Designing a minibinder against a YkoF domain protein

A phenylalanine on one of the target's helices was the most distinctive residue of this site, with two acidic residues on one side, an arginine on the other and a strand running nearby. The target was the thiamin/hydroxymethyl pyrimidine-binding YkoF putative domain-containing protein from Actinomycetota. All structures and binding outcomes here were predicted by computer, and none came from an experiment.

Target sequence: MSGPGYMSREILGCQFSIYPLSQSDIDRPVQAAIHAAGAEGCPVRAGNLSTLLSGSEDRVFAALRAAFRAAQLHGPTVMTATFASGMPTDELVGEIQAGLDVQASPSRGAQTSPSQGVVSDEG

Starting minibinder, 66 residues: GTIEAYKDADDVRALFDDEDKSELNAVFLGNLDLDDPDDRAILEQGIEILRAQVGDDADVVFINEN

Folding the sequences together gives this model.
């Protein structure tokens, strides 16, 4: 049973990472994998270290197979994948990330009023 | 944790259908020959990479699909 801010448990989330082995150009296998995953119709969100997929089980596994095969065309490849049903929505993740960014770089509070000329554009 | 081998990603997918799993950790490794020591080293590297991400106690499946 999904709680607030979480997807239905019928929606499978997957985070995958591509590790090209013994290759001089590691960007091409990674980009090919992400593009192939997206072509299978899953929403795709590429991050710095991994790529997030979501969708039905059939779509997610088809996307992973396509991503792995596309990366392998460029050379030996390891792909890791973690799966979770009922993963958090993008909205909840964004709220968590905003909280982490504040902790990592705490500002000195709201230093200035909302200020400065944001009013101008509308008659 | 456990290590299980599968030849087909569809068999791993069935774990969600039959066992009501909420999480799974997998390593995809092409068409490896596990009698070849170089290919076993790739398997071991893949499992080590995944366990660095999810912990040594995690159950891992690997998919050796052509």
């Amino acid at each position: 049973m999904s709680g607030p801010g979480y997807m239905s448990r019928e929606i499978l989330g997957c985070q995958f990472s591509i590790y090209p082995l013994s290759q001089s150009d590691i960007d091409r296998p990674v980009q090919a994998a992400i593009h192939a995953a997206g072509a299978e119709g899953c929403p795709v969100r590429a991050g710095n270290l991994s790529t997030l997929l979501s969708g039905s089980e059939d779509r997610v596994f088809a996307a992973l197979r396509a991503a792995f095969r596309a990366a392998q065309l460029h050379g030996p490849t390891v792909m890791t994948a973690t799966f979770a049903s009922g993963m958090p929505t993008d909205e909840l993740v964004g709220e968590i990330q905003a909280g982490l960014d504040v902790q990592a770089s705490p500002s000195r509070g709201a230093q200035t009023s909302p200020s400065q000329g944001v009013v101008s554009d509308e008659g | 944790g456990t290590i299980e081998a599968y030849k087909d990603a569809d068999d791993v997918r069935a774990l969600f259908d039959d066992e009501d799993k909420s999480e799974l950790n997998a390593v995809f490794l092409g068409n490896l020959d596990l009698d070849d020591p170089d290919d076993r080293a790739i398997l071991e590297q893949g499992i080590e990479i995944l366990r660095a991400q999810v912990g040594d106690d995690a159950d891992v499946v690997f998919i050796n699909e052509n």

In the starting model, the binder's second strand paired with the target's strand through backbone hydrogen bonds. Its first helix lay across target E57, D58, F61 and R65, and its second helix met target Y19, L21 and T80. Each candidate made substitutions in the running best, initially this binder, and was compared with it.

The first candidate combined D to S at position 10, E to D at position 23 and L to R at position 24, and was predicted to be deleterious. Binder D10 had formed a salt bridge with target R65, and binder L24 had rested on target F83. No reliable complex emerged. Losing the bridge or putting a charge against the ring could have been responsible.

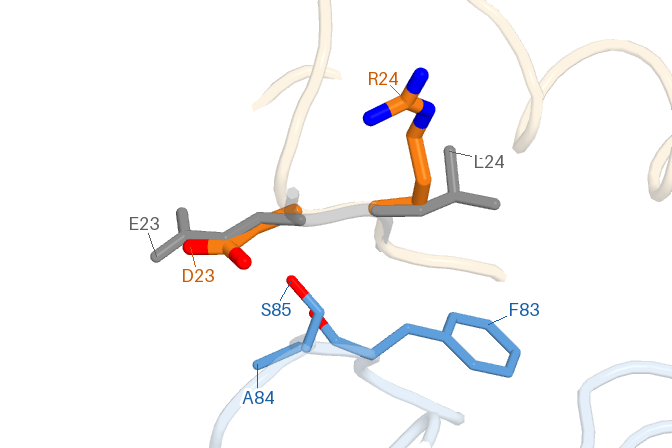
L to R at position 24 and E to D at position 23 near target F83, A84 and S85, with old side chains gray, new ones orange and target residues blue. In every panel, a dashed line is a polar contact in that particular model; the text follows the consensus of the predictions, so the two can differ.

L to I at position 24, E to D at position 65 and N to M at position 66 were together predicted to be neutral. Binder I24 kept both the backbone bond and the packing with target F83. Binder M66 reached target L64, R65 and F68, but the salt bridges from binder positions 8, 10 and 65 disappeared, so gains and losses may have cancelled.

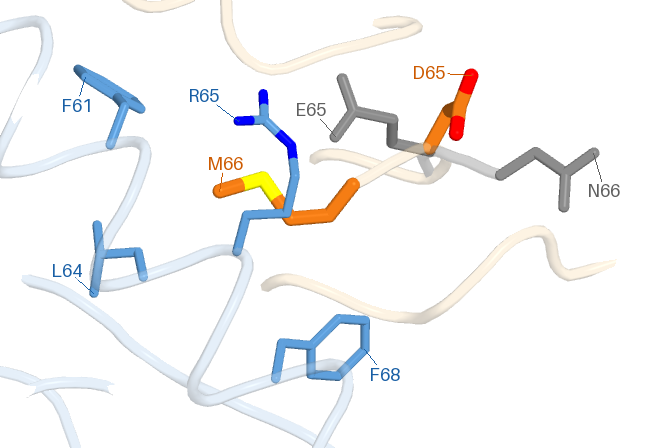
N to M at position 66 and E to D at position 65 near target F61, L64, R65 and F68, with the old binder overlaid on the new pose.

A deleterious prediction followed D to W at position 8, V to F at position 27 and L to Q at position 50. Binder D8 had paired with target R65, and binder L50 had leaned on target T80. The candidate could not be placed with confidence, leaving the cause unresolved.

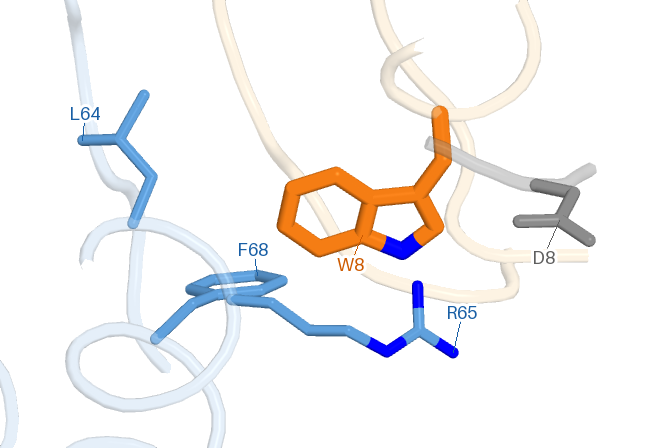
D to W at position 8 near target L64, R65 and F68.

Next came R to Y at position 13, E to W at position 23 and Q to F at position 53, a set predicted to be deleterious. Binder R13 had formed a salt bridge with target D58, and binder Q53 had hydrogen-bonded to target Y19 and T80. The aromatics probably could not replace these polar contacts, though there was no dependable model to inspect.

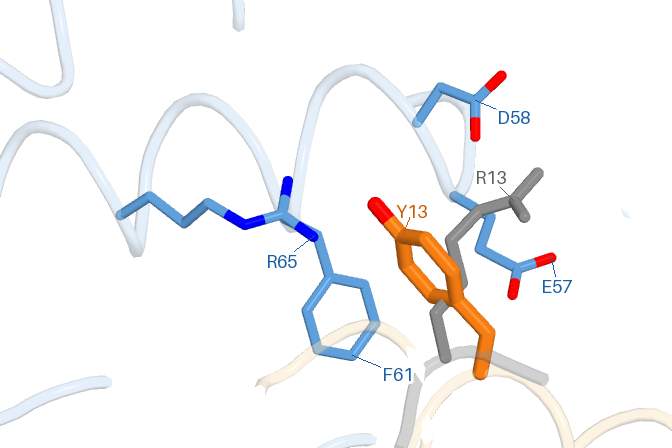
R to Y at position 13 near target E57, D58, F61 and R65.

F to N at position 16, V to W at position 27 and G to I at position 46 were also predicted to be deleterious. Binder F16 had nestled among target L12, E57, F61 and F83, a largely hydrophobic spot that a small amide would fill poorly. With the new arrangement uncertain, the other two substitutions remained suspects too.

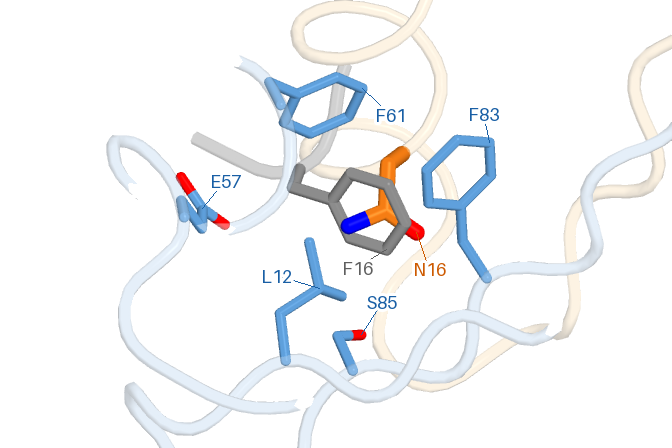
F to N at position 16 among target L12, E57, F61, F83 and S85.

On its own, L to Y at position 24 was predicted to be deleterious. Leucine had fitted against target F83, whereas tyrosine gave no convincing complex. Since isoleucine had kept that contact, the larger, rigid ring or its hydroxyl was the likely problem.

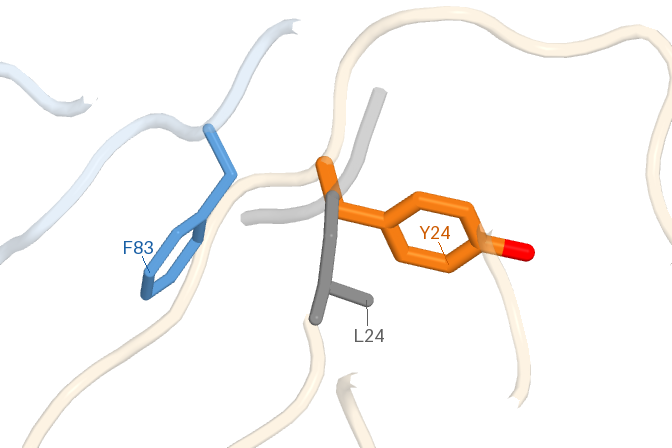
L to Y at position 24 beside target F83.

For R to P at position 13, the prediction was again deleterious. Arginine had touched target E57, D58 and F61, and no trustworthy placement was found with proline. Lacking a backbone NH, proline may have distorted the binder's first helix.

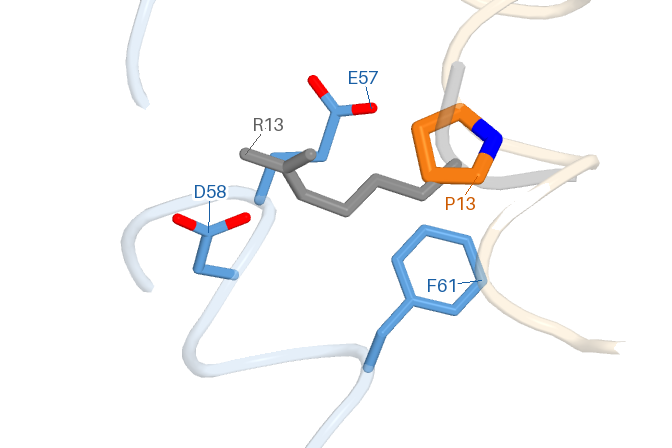
R to P at position 13 near target E57, D58 and F61.

R to I at position 13 was predicted to be neutral. Isoleucine gave up the salt bridge to target D58 but still lay against target E57 and F61, and binder A9 gained contact with that ring. The charge seemed dispensable as long as the packing survived.

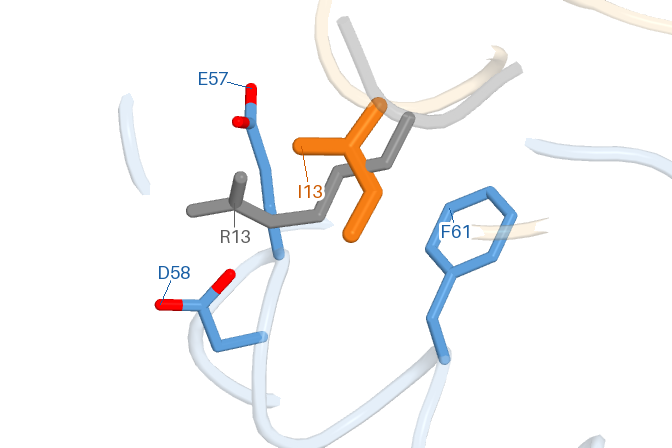
R to I at position 13 near target E57, D58 and F61.

Together, A to M at position 9, R to Q at position 13 and L to M at position 24 were predicted to be strongly beneficial. Where alanine had only grazed the target, binder M9 reached target L64, R65 and F68. Binder Q13 hydrogen-bonded to target E57 and D58 while staying against F61, and binder M24 kept the contacts with target F83. Binder D8 lost its salt bridge. Fuller packing and the new hydrogen bonds plausibly outweighed that, although no single substitution could be credited. All three were carried forward in the new running best.

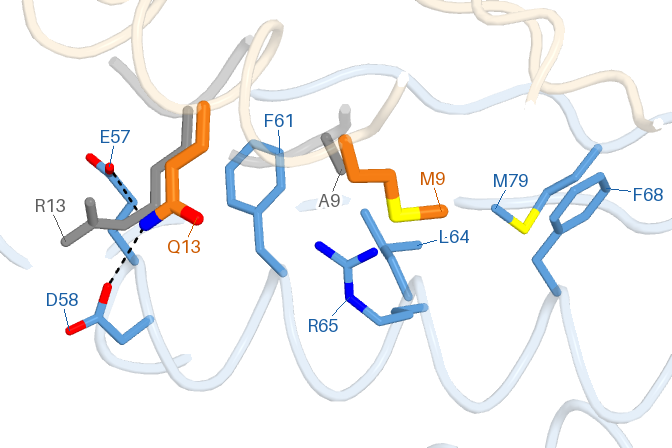
R to Q at position 13 and A to M at position 9 near target E57, D58, F61, L64, R65 and F68.

Q to M at position 13, E to I at position 23 and A to R at position 26 drew a strongly deleterious prediction. No credible complex was obtained. Methionine could not reproduce glutamine's hydrogen bonds to target E57 and D58, and arginine may have crowded the spot where binder A26 had paired with target A81.

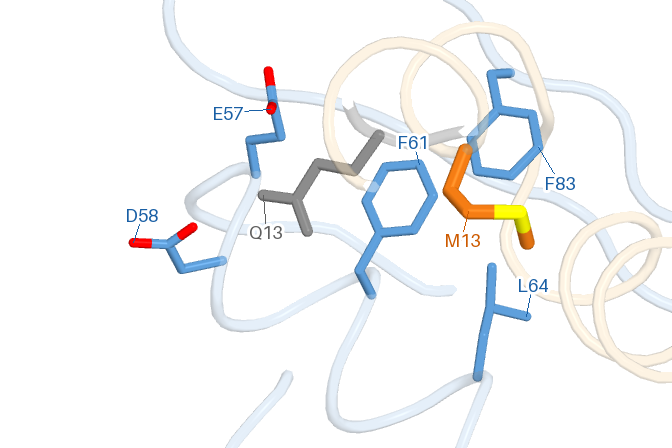
Q to M at position 13 near target E57, D58 and F61, with the candidate overlaid on the earlier design's pose.

The candidate with M to W at position 24, V to Y at position 27 and G to S at position 30 was predicted to be deleterious. Binder W24 made no lasting contact, while binder Y27 now bonded to the backbone of target A81 and lay on F83. Binder S22 lost its backbone bond to target S85, suggesting that the strand pairing had shifted.

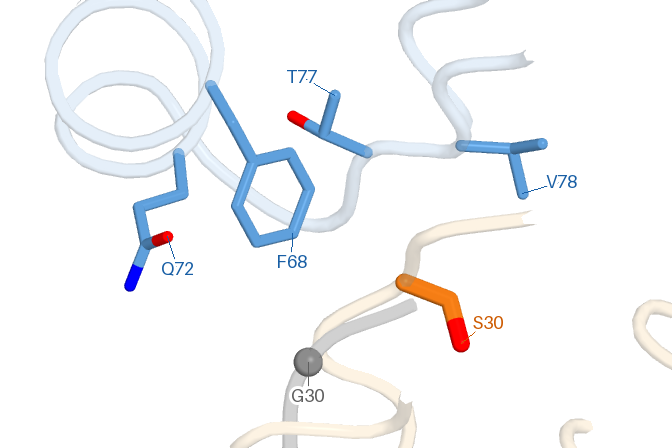
G to S at position 30 near target F68, Q72, T77 and V78.

Combining M to I at position 9, A to Q at position 26 and I to R at position 42 was predicted to be strongly deleterious. The original residues had met target L64, R65 and F68, the target's A81 backbone, and target L21, respectively, and their replacements could not be placed reliably. Both large setbacks so far had enlarged binder A26, though never in isolation.

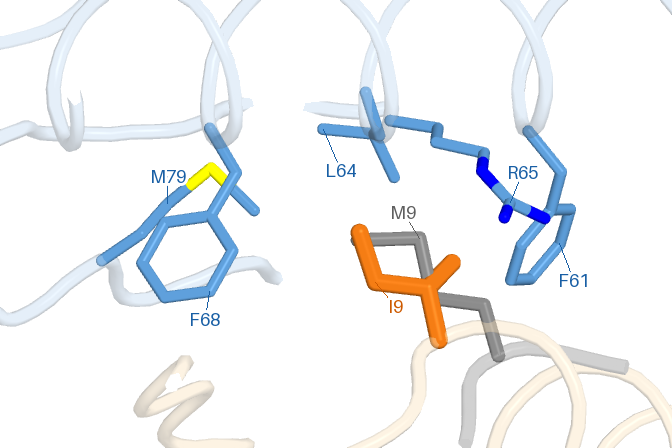
M to I at position 9 near target F61, L64, R65 and F68.

M to E at position 9, made alone, was predicted to be deleterious. Glutamate formed a salt bridge with target R65 but left L64 and F68, and binder V12 came off target F61. The charge pair apparently did not repay the lost hydrophobic contact.

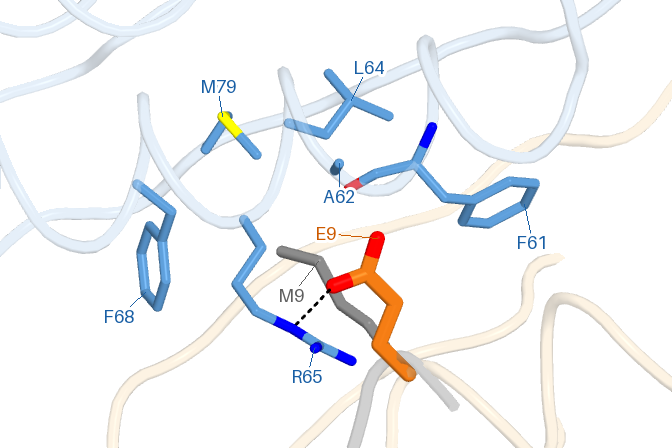
M to E at position 9 near target F61, L64, R65 and F68.

With M to H at position 9, the predicted effect was neutral. Histidine traded target L64 and F68 for F61 while staying against R65. This suggested that an uncharged side chain could cover the patch in more than one way. Methionine stayed in the running best.

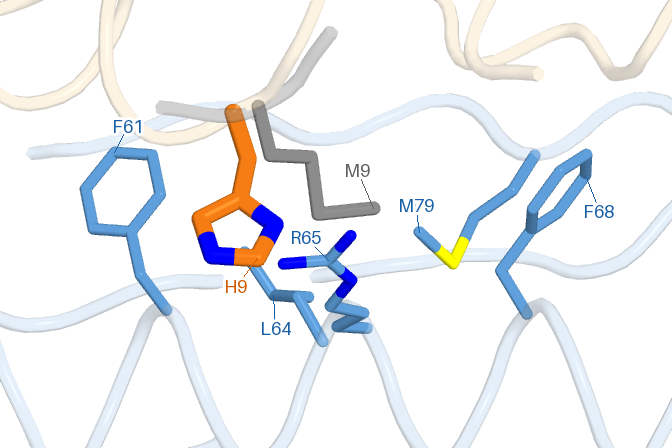
M to H at position 9 near target F61, L64, R65 and F68.

Q to F at position 53, this time by itself, was predicted to be deleterious. The hydrogen bond to target Y19 vanished, phenylalanine found no stable partner, and binder L50 lost touch with target T80. The second helix probably sat less well as a result.

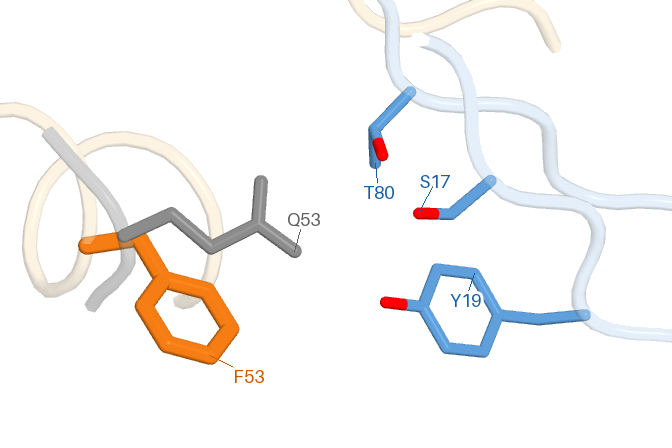
Q to F at position 53 near target S17, Y19 and T80.

The prediction for D to T at position 10, V to M at position 12 and E to D at position 23 was deleterious. Binder M12 reached target F83 as well as F61, but binder T10 could not keep the salt bridge to target R65, and binder S22 lost its bond to target S85. Those losses may have outweighed the added packing.

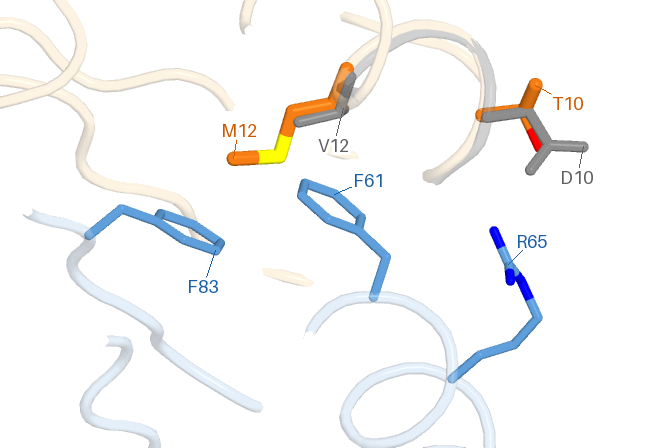
V to M at position 12 and D to T at position 10 near target F61, R65 and F83.

D to R at position 17 was predicted to be beneficial. Aspartate had held a negative charge close to target E57, whereas arginine lay along E57 and formed salt bridges with it and D58. Turning repulsion into attraction likely explained the gain, even though binder V12 left target F61. The substitution was kept.

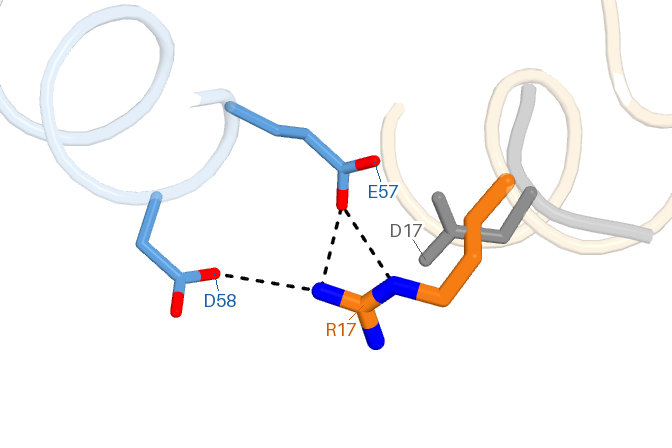
D to R at position 17 beside target E57 and D58.

That candidate was the best overall. It carried M9, Q13, R17 and M24, had a confidently modelled interface, and was predicted to be far better than the starting binder.

Final sequence: GTIEAYKDMDDVQALFRDEDKSEMNAVFLGNLDLDDPDDRAILEQGIEILRAQVGDDADVVFINEN

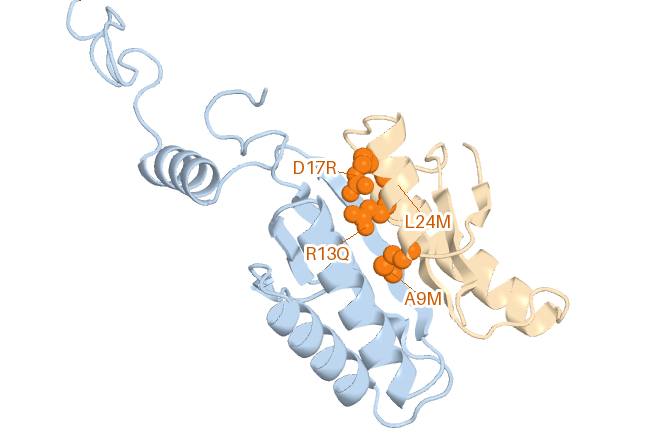
The whole final complex, with the target pale blue, the binder pale orange and side chains that differ from the start as orange spheres.

Against this target, the predictions favored a first helix that matched both the hydrophobic and the charged surface. That meant methionine or histidine at binder position 9, phenylalanine at 16 against target L12 and F83, aspartate at 10 facing target R65, and glutamine at 13 with arginine at 17 facing target E57 and D58. They also favored intact backbone pairing from binder positions 22, 24, 26 and 28 to target S85, F83, A81 and M79, with a medium, nonaromatic hydrophobic side chain at 24 and probably a small one at 26. Hydrophobic binder residues F28, L29, I42, I49 and L50 completed the interface. The predictions argued against acids at binder positions 9 and 17, proline at 13, bulky aromatics at 24 and phenylalanine at 53.